# Substitutions in a nanobody directed at a Pseudodonghicola thioesterase domain-containing protein

The target was a thioesterase domain-containing protein from Pseudodonghicola.

Target sequence: MRDQMWDQDMPNMDLGAFNRLVGVELDAWGPGLSRVVFDVEDKHMNGLGIAHGGSAMTGLDFAMGMAACYTPAGEPRRRCVTLSMNTQFLKALSPGRAVIEARQVGGGGKTVFLEAELRDAEADVCSRAQGVFRRIASEG

Starting nanobody (VHH), numbered sequentially along the chain: QVQLVESGGGLVQAEGSLRLSCLVSGDLFFIGLLGWYRQAPGKQREFVARINVFGKTYYADSVRGRFTISKDNSKKTLYLQMGSLQPEDTAVYYCRLEWFGSYWGQGTQVTVSS

Here is the predicted structure of the unmutated complex.
Amino acid sequence: MRDQMWDQDMPNMDLGAFNRLVGVELDAWGPGLSRVVFDVEDKHMNGLGIAHGGSAMTGLDFAMGMAACYTPAGEPRRRCVTLSMNTQFLKALSPGRAVIEARQVGGGGKTVFLEAELRDAEADVCSRAQGVFRRIASEG
Amino acid sequence: QVQLVESGGGLVQAEGSLRLSCLVSGDLFFIGLLGWYRQAPGKQREFVARINVFGKTYYADSVRGRFTISKDNSKKTLYLQMGSLQPEDTAVYYCRLEWFGSYWGQGTQVTVSS
Repeated sequence: MRDQMWDQDMPNMDLGAFNRLVGVELDAWGPGLSRVVFDVEDKHMNGLGIAHGGSAMTGLDFAMGMAACYTPAGEPRRRCVTLSMNTQFLKALSPGRAVIEARQVGGGGKTVFLEAELRDAEADVCSRAQGVFRRIASEG
Repeated sequence: QVQLVESGGGLVQAEGSLRLSCLVSGDLFFIGLLGWYRQAPGKQREFVARINVFGKTYYADSVRGRFTISKDNSKKTLYLQMGSLQPEDTAVYYCRLEWFGSYWGQGTQVTVSS
């Protein structure tokens, strides 16, 4: 069985200027787990009137990175960097709520393997991603 | 497998109150995004309310201020407290759990009479 469970306490942390620009919000966080939400709005659209792939990739990258570097409340912030990310765009993402779920699927110590799915308000998978992340040492 | 069982529906007069419950089997209760939706006759299913694992709540504009979503982790139960009910709130109410997909309950009927 999985040891993955959500932390019940909302982390108090800065999500970063780019994540704020896109409007991503952490909705759940736990060891090897995250859920991210954002409202797809006009600012996210490409020239075809559907969400820009980069908007989706921002959310997917953020969700996988958060899952990779979960930090229990009261512990020094754990950090990670993205080494690689592959994304498949399967369905056009229209305005409305997007939900991104990420989970660790392998690795350990320093190198971790994540996957994520972005779903629209109808729960249809619009994008999938796989990523490799490196946990980096922090100085306490 | 996860199962969602709604209860608490019924007939109530306008301006009345009702509390819906959704019992969730299994540990996905602690993982999934929990919410309530409703479907009135001849209409499409619409969002009512949701609550995340941190306790942050979200409401449709049509119910904001009248409905309150909550959960009891010890009972694996999601609640919807509905106040100031109007005939327009008449619908089948569904509980939803989202985790790499969606799980729906079978619904509970709420009927608000004039």

All structures and binding outcomes described here were computed predictions, with no affinity measurements behind them.

## 1. F30L and I31M

The first mutant combined F30L and I31M in CDR1. F30 had grazed target W6, while I31 had rested against it and formed backbone hydrogen bonds to target W6 and R35. The mutant was superior by the score and became the incumbent, the design to beat. L30 now contacted target D3, and M31 added target M5 while keeping both hydrogen bonds; binder F100 lost contact with target E117. Better packing along the target's N-terminal loop probably helped, although neither substitution was isolated.

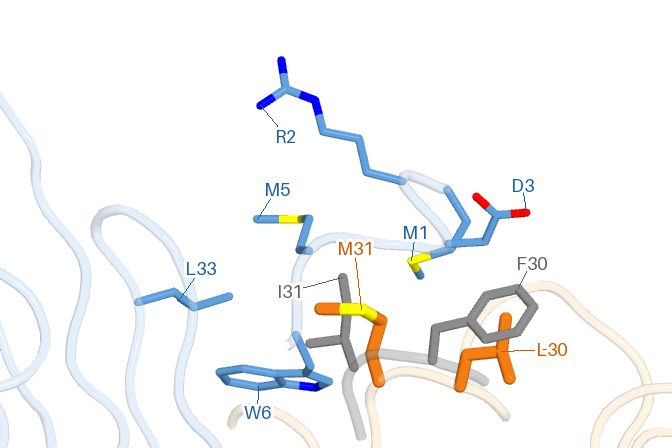
I31M and F30L, with old side chains in gray and new ones in orange, beside target D3, M5 and W6 in blue. Only one of the repeated predictions is pictured each time, with dashes for its possible hydrogen bonds; the text counts only contacts that most of the models share.

## 2. L30F and M31V

L30F and M31V replaced the residues lying against target D3 and against target M5 and W6, respectively. A large predicted loss followed, and the incumbent stayed. F30 met target R2 and W6, whereas V31 lost the M5 contact and the hydrogen bond to W6. Binder F100 also lost its backbone hydrogen bond to target R119. The short, branched valine may have reached the loop less well than methionine.

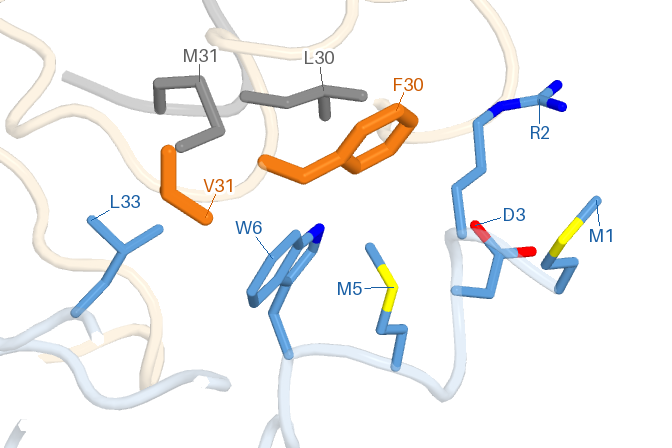
M31V and L30F near target R2, D3, M5 and W6.

## 3. G32W and F54D

This mutant paired G32W in CDR1 with F54D in CDR2. G32 had only brushed target R35, whereas F54 had covered target Q8 through P11, D27 and A28. By the model, the mutant was far less likely to bind, and it was discarded. It could not be placed reliably on the target. Aspartate may have been repelled by target D9 and D27, and tryptophan may have been too bulky for the glycine's site.

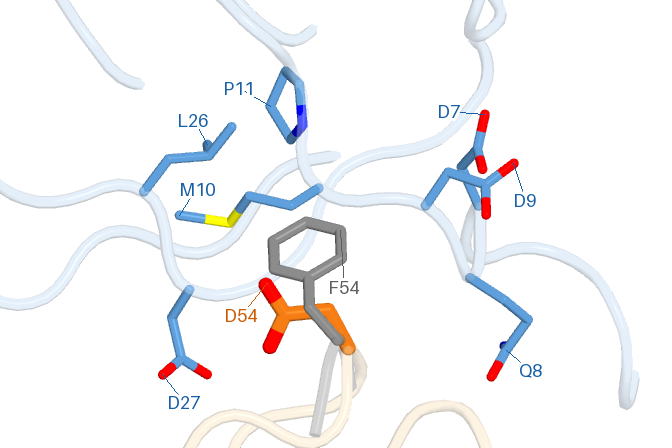
F54D laid onto the incumbent's pose, with target D9, M10, P11 and D27.

## 4. M31T and G101V

M31T altered the residue contacting target M5 and W6, and G101V altered a CDR3 glycine in marginal contact with target E101, R119 and A123. The predicted effect was strongly negative, so neither was kept. With no dependable model of the complex, contacts could not explain the result. Threonine might have shed loop packing, while valine might have constrained CDR3.

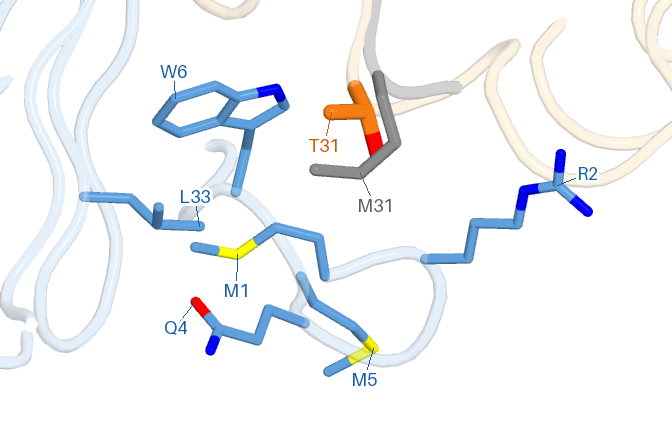
M31T beside target Q4, M5 and W6.

## 5. L30D

L30D put a carboxylate in place of the leucine touching target D3. The prediction was essentially unchanged, and the incumbent retained L30. D30 merely skimmed target M5 and W6. Losing the D3 contact at no evident cost suggested that binder position 30 was peripheral, and indirectly that position 31 had mattered more in the earlier pairs.

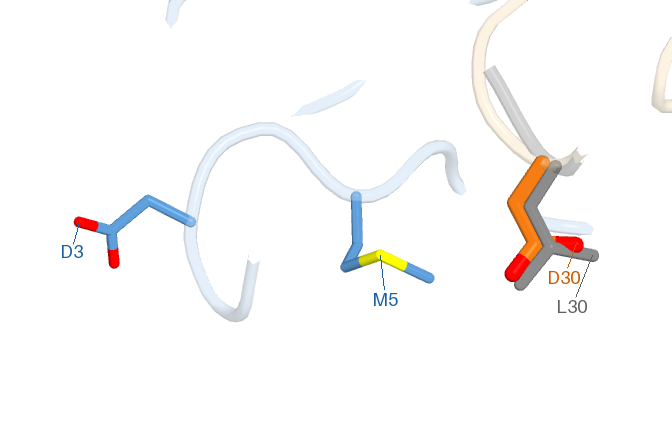
L30D with target D3 and M5.

## 6. L30V and F100L

L30V, next to target D3, was combined with F100L in CDR3. F100 had leaned on target E101 and R103, with backbone hydrogen bonds to target E101 and R119. The mutant was predicted to bind much more weakly and was dropped. Its binding geometry was uncertain. Because position 30 had tolerated aspartate, loss of the flat ring at position 100 seemed the likelier cause, though this was not tested alone.

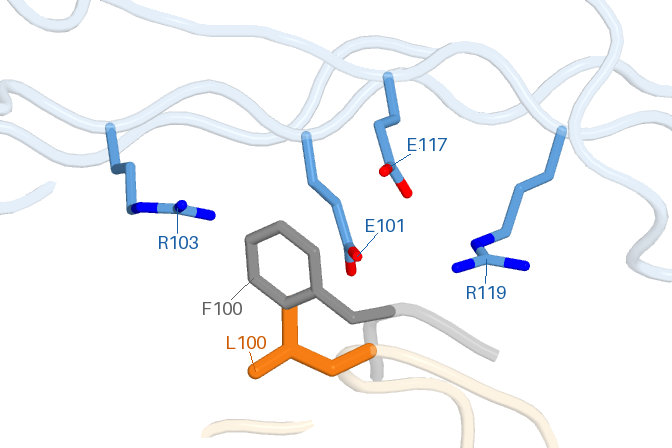
F100L among target E101, R103, E117 and R119.

## 7. G101V

G101V alone replaced the glycine at the fringe of target E101, R119 and A123. The mutant was inferior by the score, and glycine remained. V101 found no persistent partner, and neighboring F100 lost its hydrogen bond to target E101 and its contact with target R103. Glycine's flexibility probably helped seat CDR3. The larger loss in mutant 4 suggested that M31T had added a penalty there.

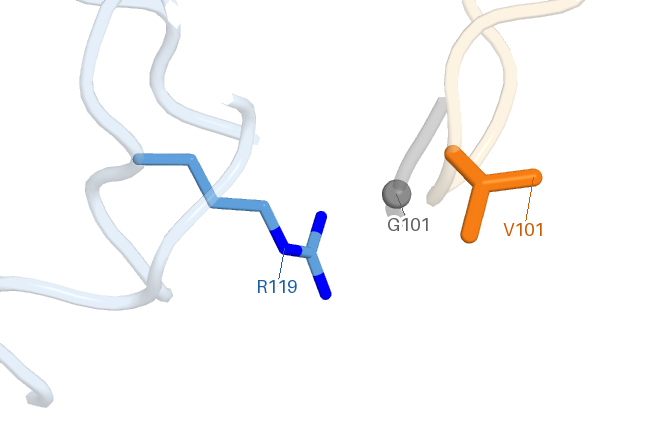
G101V near target R119.

## 8. F54W

F54W enlarged the CDR2 ring that lay across target Q8 through P11, D27 and A28. The result was a predicted gain, and this mutant became the incumbent. W54 kept those contacts, reached target L26 and W29, and hydrogen-bonded to the backbone of target D7. The indole apparently suited this junction of loop and strand, offering a broader surface and an NH donor that phenylalanine lacked.

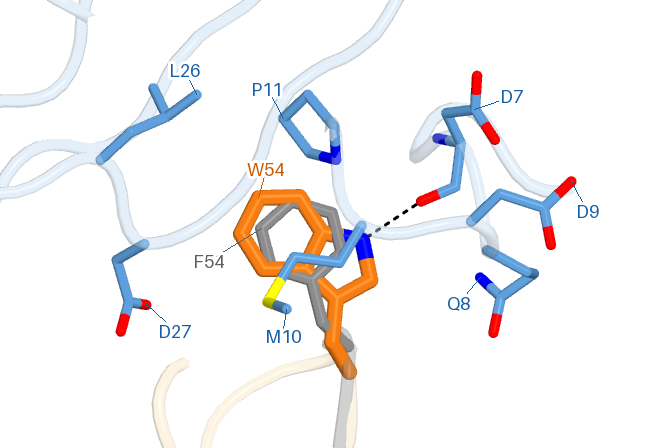
F54W alongside target D7 through P11, L26 and D27.

## 9. G32A and N52I

G32A and the CDR2 substitution N52I changed residues in slight contact with target R35 and D27, respectively. The model rated this mutant far less likely to bind, and it was set aside. No trustworthy pose emerged. The sparse original contacts did not explain the loss; either residue may instead have supported the shape of its loop.

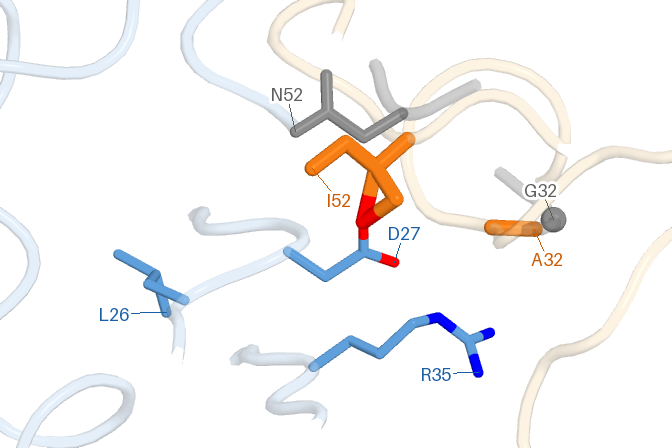
N52I and G32A with target L26, D27 and R35.

## 10. F100R and S102L

F100R and S102L were introduced together in CDR3. F100 had contacted target E101, R103 and R119, while S102 had scarcely reached target A123. Predicted to bind more tightly, the mutant replaced the incumbent. R100 gave up the backbone hydrogen bonds but formed a salt bridge with target E101 and a hydrogen bond to target Q4, despite lying near the like-charged R103. L102 settled against target E122 and A123.

Elsewhere, binder R50 gained a salt bridge with target D27 and contact with target R97, and binder L33 reached target V99. Binder E98 lost its salt bridge with target R97, and binder W99 left target L33. New charge pairing and added packing plausibly outweighed the losses, but the two contributions could not be separated.

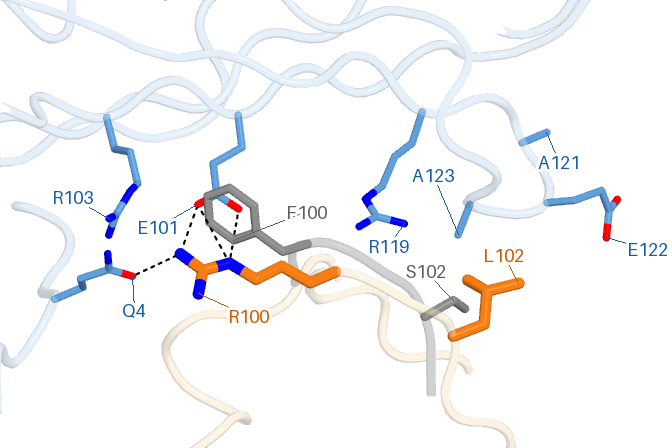
F100R and S102L with target Q4, E101, R103, E122 and A123.

## 11. G32S and N52D

G32S and N52D changed the two residues that lightly touched target R35 and D27. The mutant was far inferior by the score and was not carried forward. The model could not settle on a complex. As in mutant 9, disturbed loop geometry was a possible cause, perhaps compounded here by repulsion between binder D52 and target D27.

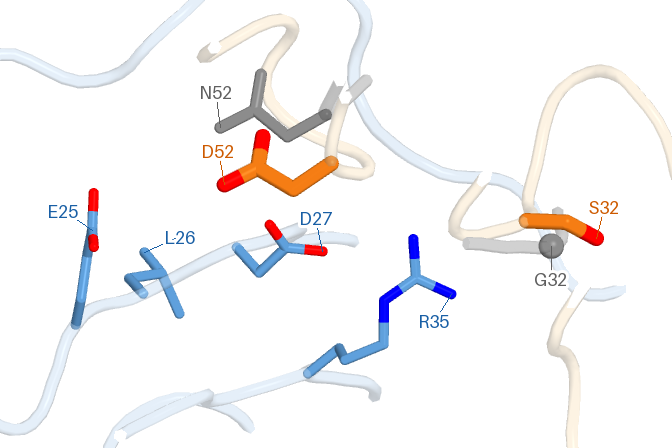
G32S and N52D superimposed on the incumbent's pose, near target E25, D27 and R35.

## 12. L33M and Y58N

This mutant carried L33M in CDR1 and Y58N in CDR2. Binder L33 had sat against target R35 and V99, and Y58 had both contacted and hydrogen-bonded to target E25. The predicted effect was negative, leaving the incumbent in place. M33 preserved the leucine's contacts, but N58 made no lasting ones, and binder E98 lost touch with target V99. Asparagine was probably too short to reach E25, although a cost from methionine could not be excluded.

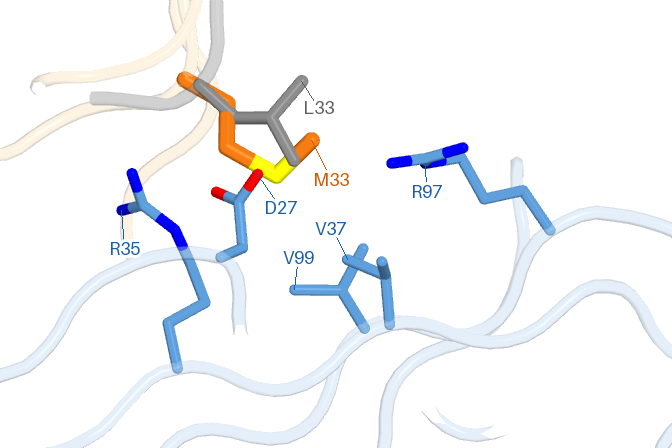
L33M facing target R35, V37 and V99.

## 13. L33K

L33K introduced a positive charge where the binder's leucine met target R35 and V99. The predicted loss was large, and leucine was retained. No reliable contacts could be assigned. Lysine was presumably ill-suited to a site bordered by a cationic arginine and a nonpolar valine.

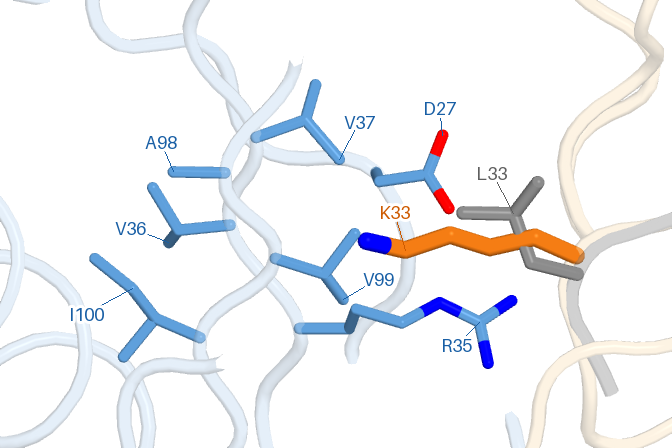
L33K overlaid on the incumbent's pose, with target R35, V37 and V99.

## 14. R96K and R100K

R96K and R100K exchanged two CDR3 arginines for lysines. R96 had hydrogen-bonded to the backbone of target A121 and lain near target R97; R100 had engaged target Q4 and E101. The mutant was much less likely to bind, by the model, and was rejected. Its placement was unresolved. Since charge was conserved, side-chain shape or hydrogen bonding probably mattered at one or both positions.

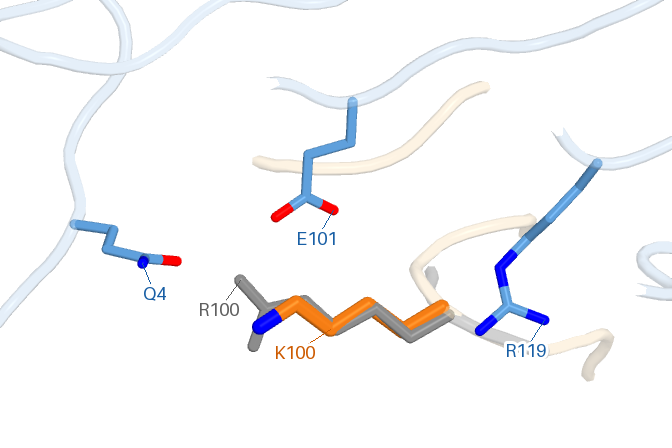
R100K from the double mutant, laid onto the incumbent's pose beside target Q4, E101 and R119.

## 15. R100K

R100K alone changed the arginine that linked target Q4 and E101. This mutant was predicted to bind far more weakly, and the incumbent stood. Again no credible pose was obtained. R100K was thus sufficient for a large loss, leaving the effect of R96K unknown. Lysine may have lacked the planar surface shared by phenylalanine and arginine, as well as arginine's capacity to reach two polar partners at once.

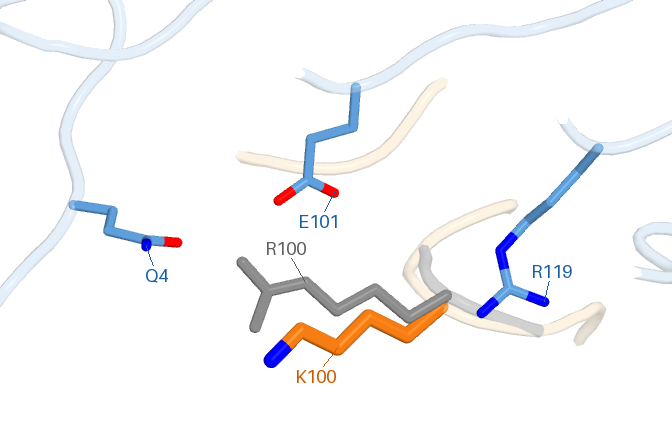
R100K alone, laid onto the incumbent's pose beside target Q4, E101 and R119.

## Final design and predicted preferences of the target

Mutant 10 was the best design overall, carrying F30L, I31M, F54W, F100R and S102L. It was far superior to the starting nanobody by the score, and its interface was modelled with confidence.

Final sequence: QVQLVESGGGLVQAEGSLRLSCLVSGDLFLMGLLGWYRQAPGKQREFVARINVWGKTYYADSVRGRFTISKDNSKKTLYLQMGSLQPEDTAVYYCRLEWRGLYWGQGTQVTVSS

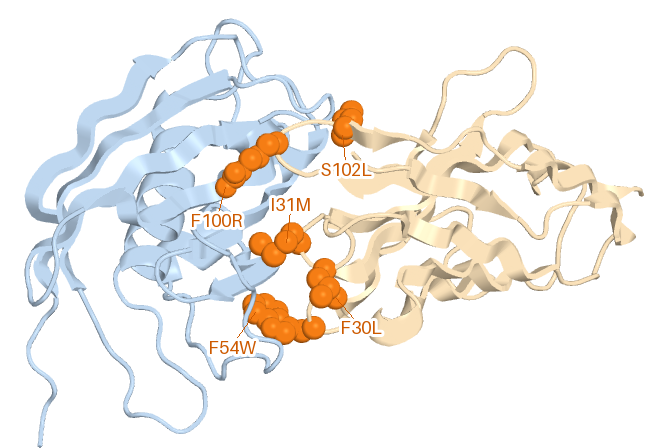
The whole final complex, with the target in pale blue, the binder in pale orange and side chains that differ from the start as orange spheres.

The predictions favored a binder that spanned the target's N-terminal loop and the adjoining strands. Tryptophan was preferred at binder position 54, covering both and hydrogen-bonding to the backbone of target D7. The best designs had a long, unbranched methionine at position 31, which joined binder V53 and W99 around target W6. On the strands, the model favored a nonpolar residue at position 33 against target R35 and V99, while binder R50, K56 and Y58 complemented the acidic target D27 and E25. In CDR3, it favored arginine at position 100 together with leucine at 102, with a flexible glycine between them.

The predictions argued against lysine at binder positions 33 and 100 and valine at 101. Less certainly, because they were tested only in pairs, they also argued against valine or threonine at 31, aspartate at 54, asparagine at 58, leucine at 100, and replacement of G32 or N52. Position 30 appeared the most permissive, accepting aspartate with little predicted change.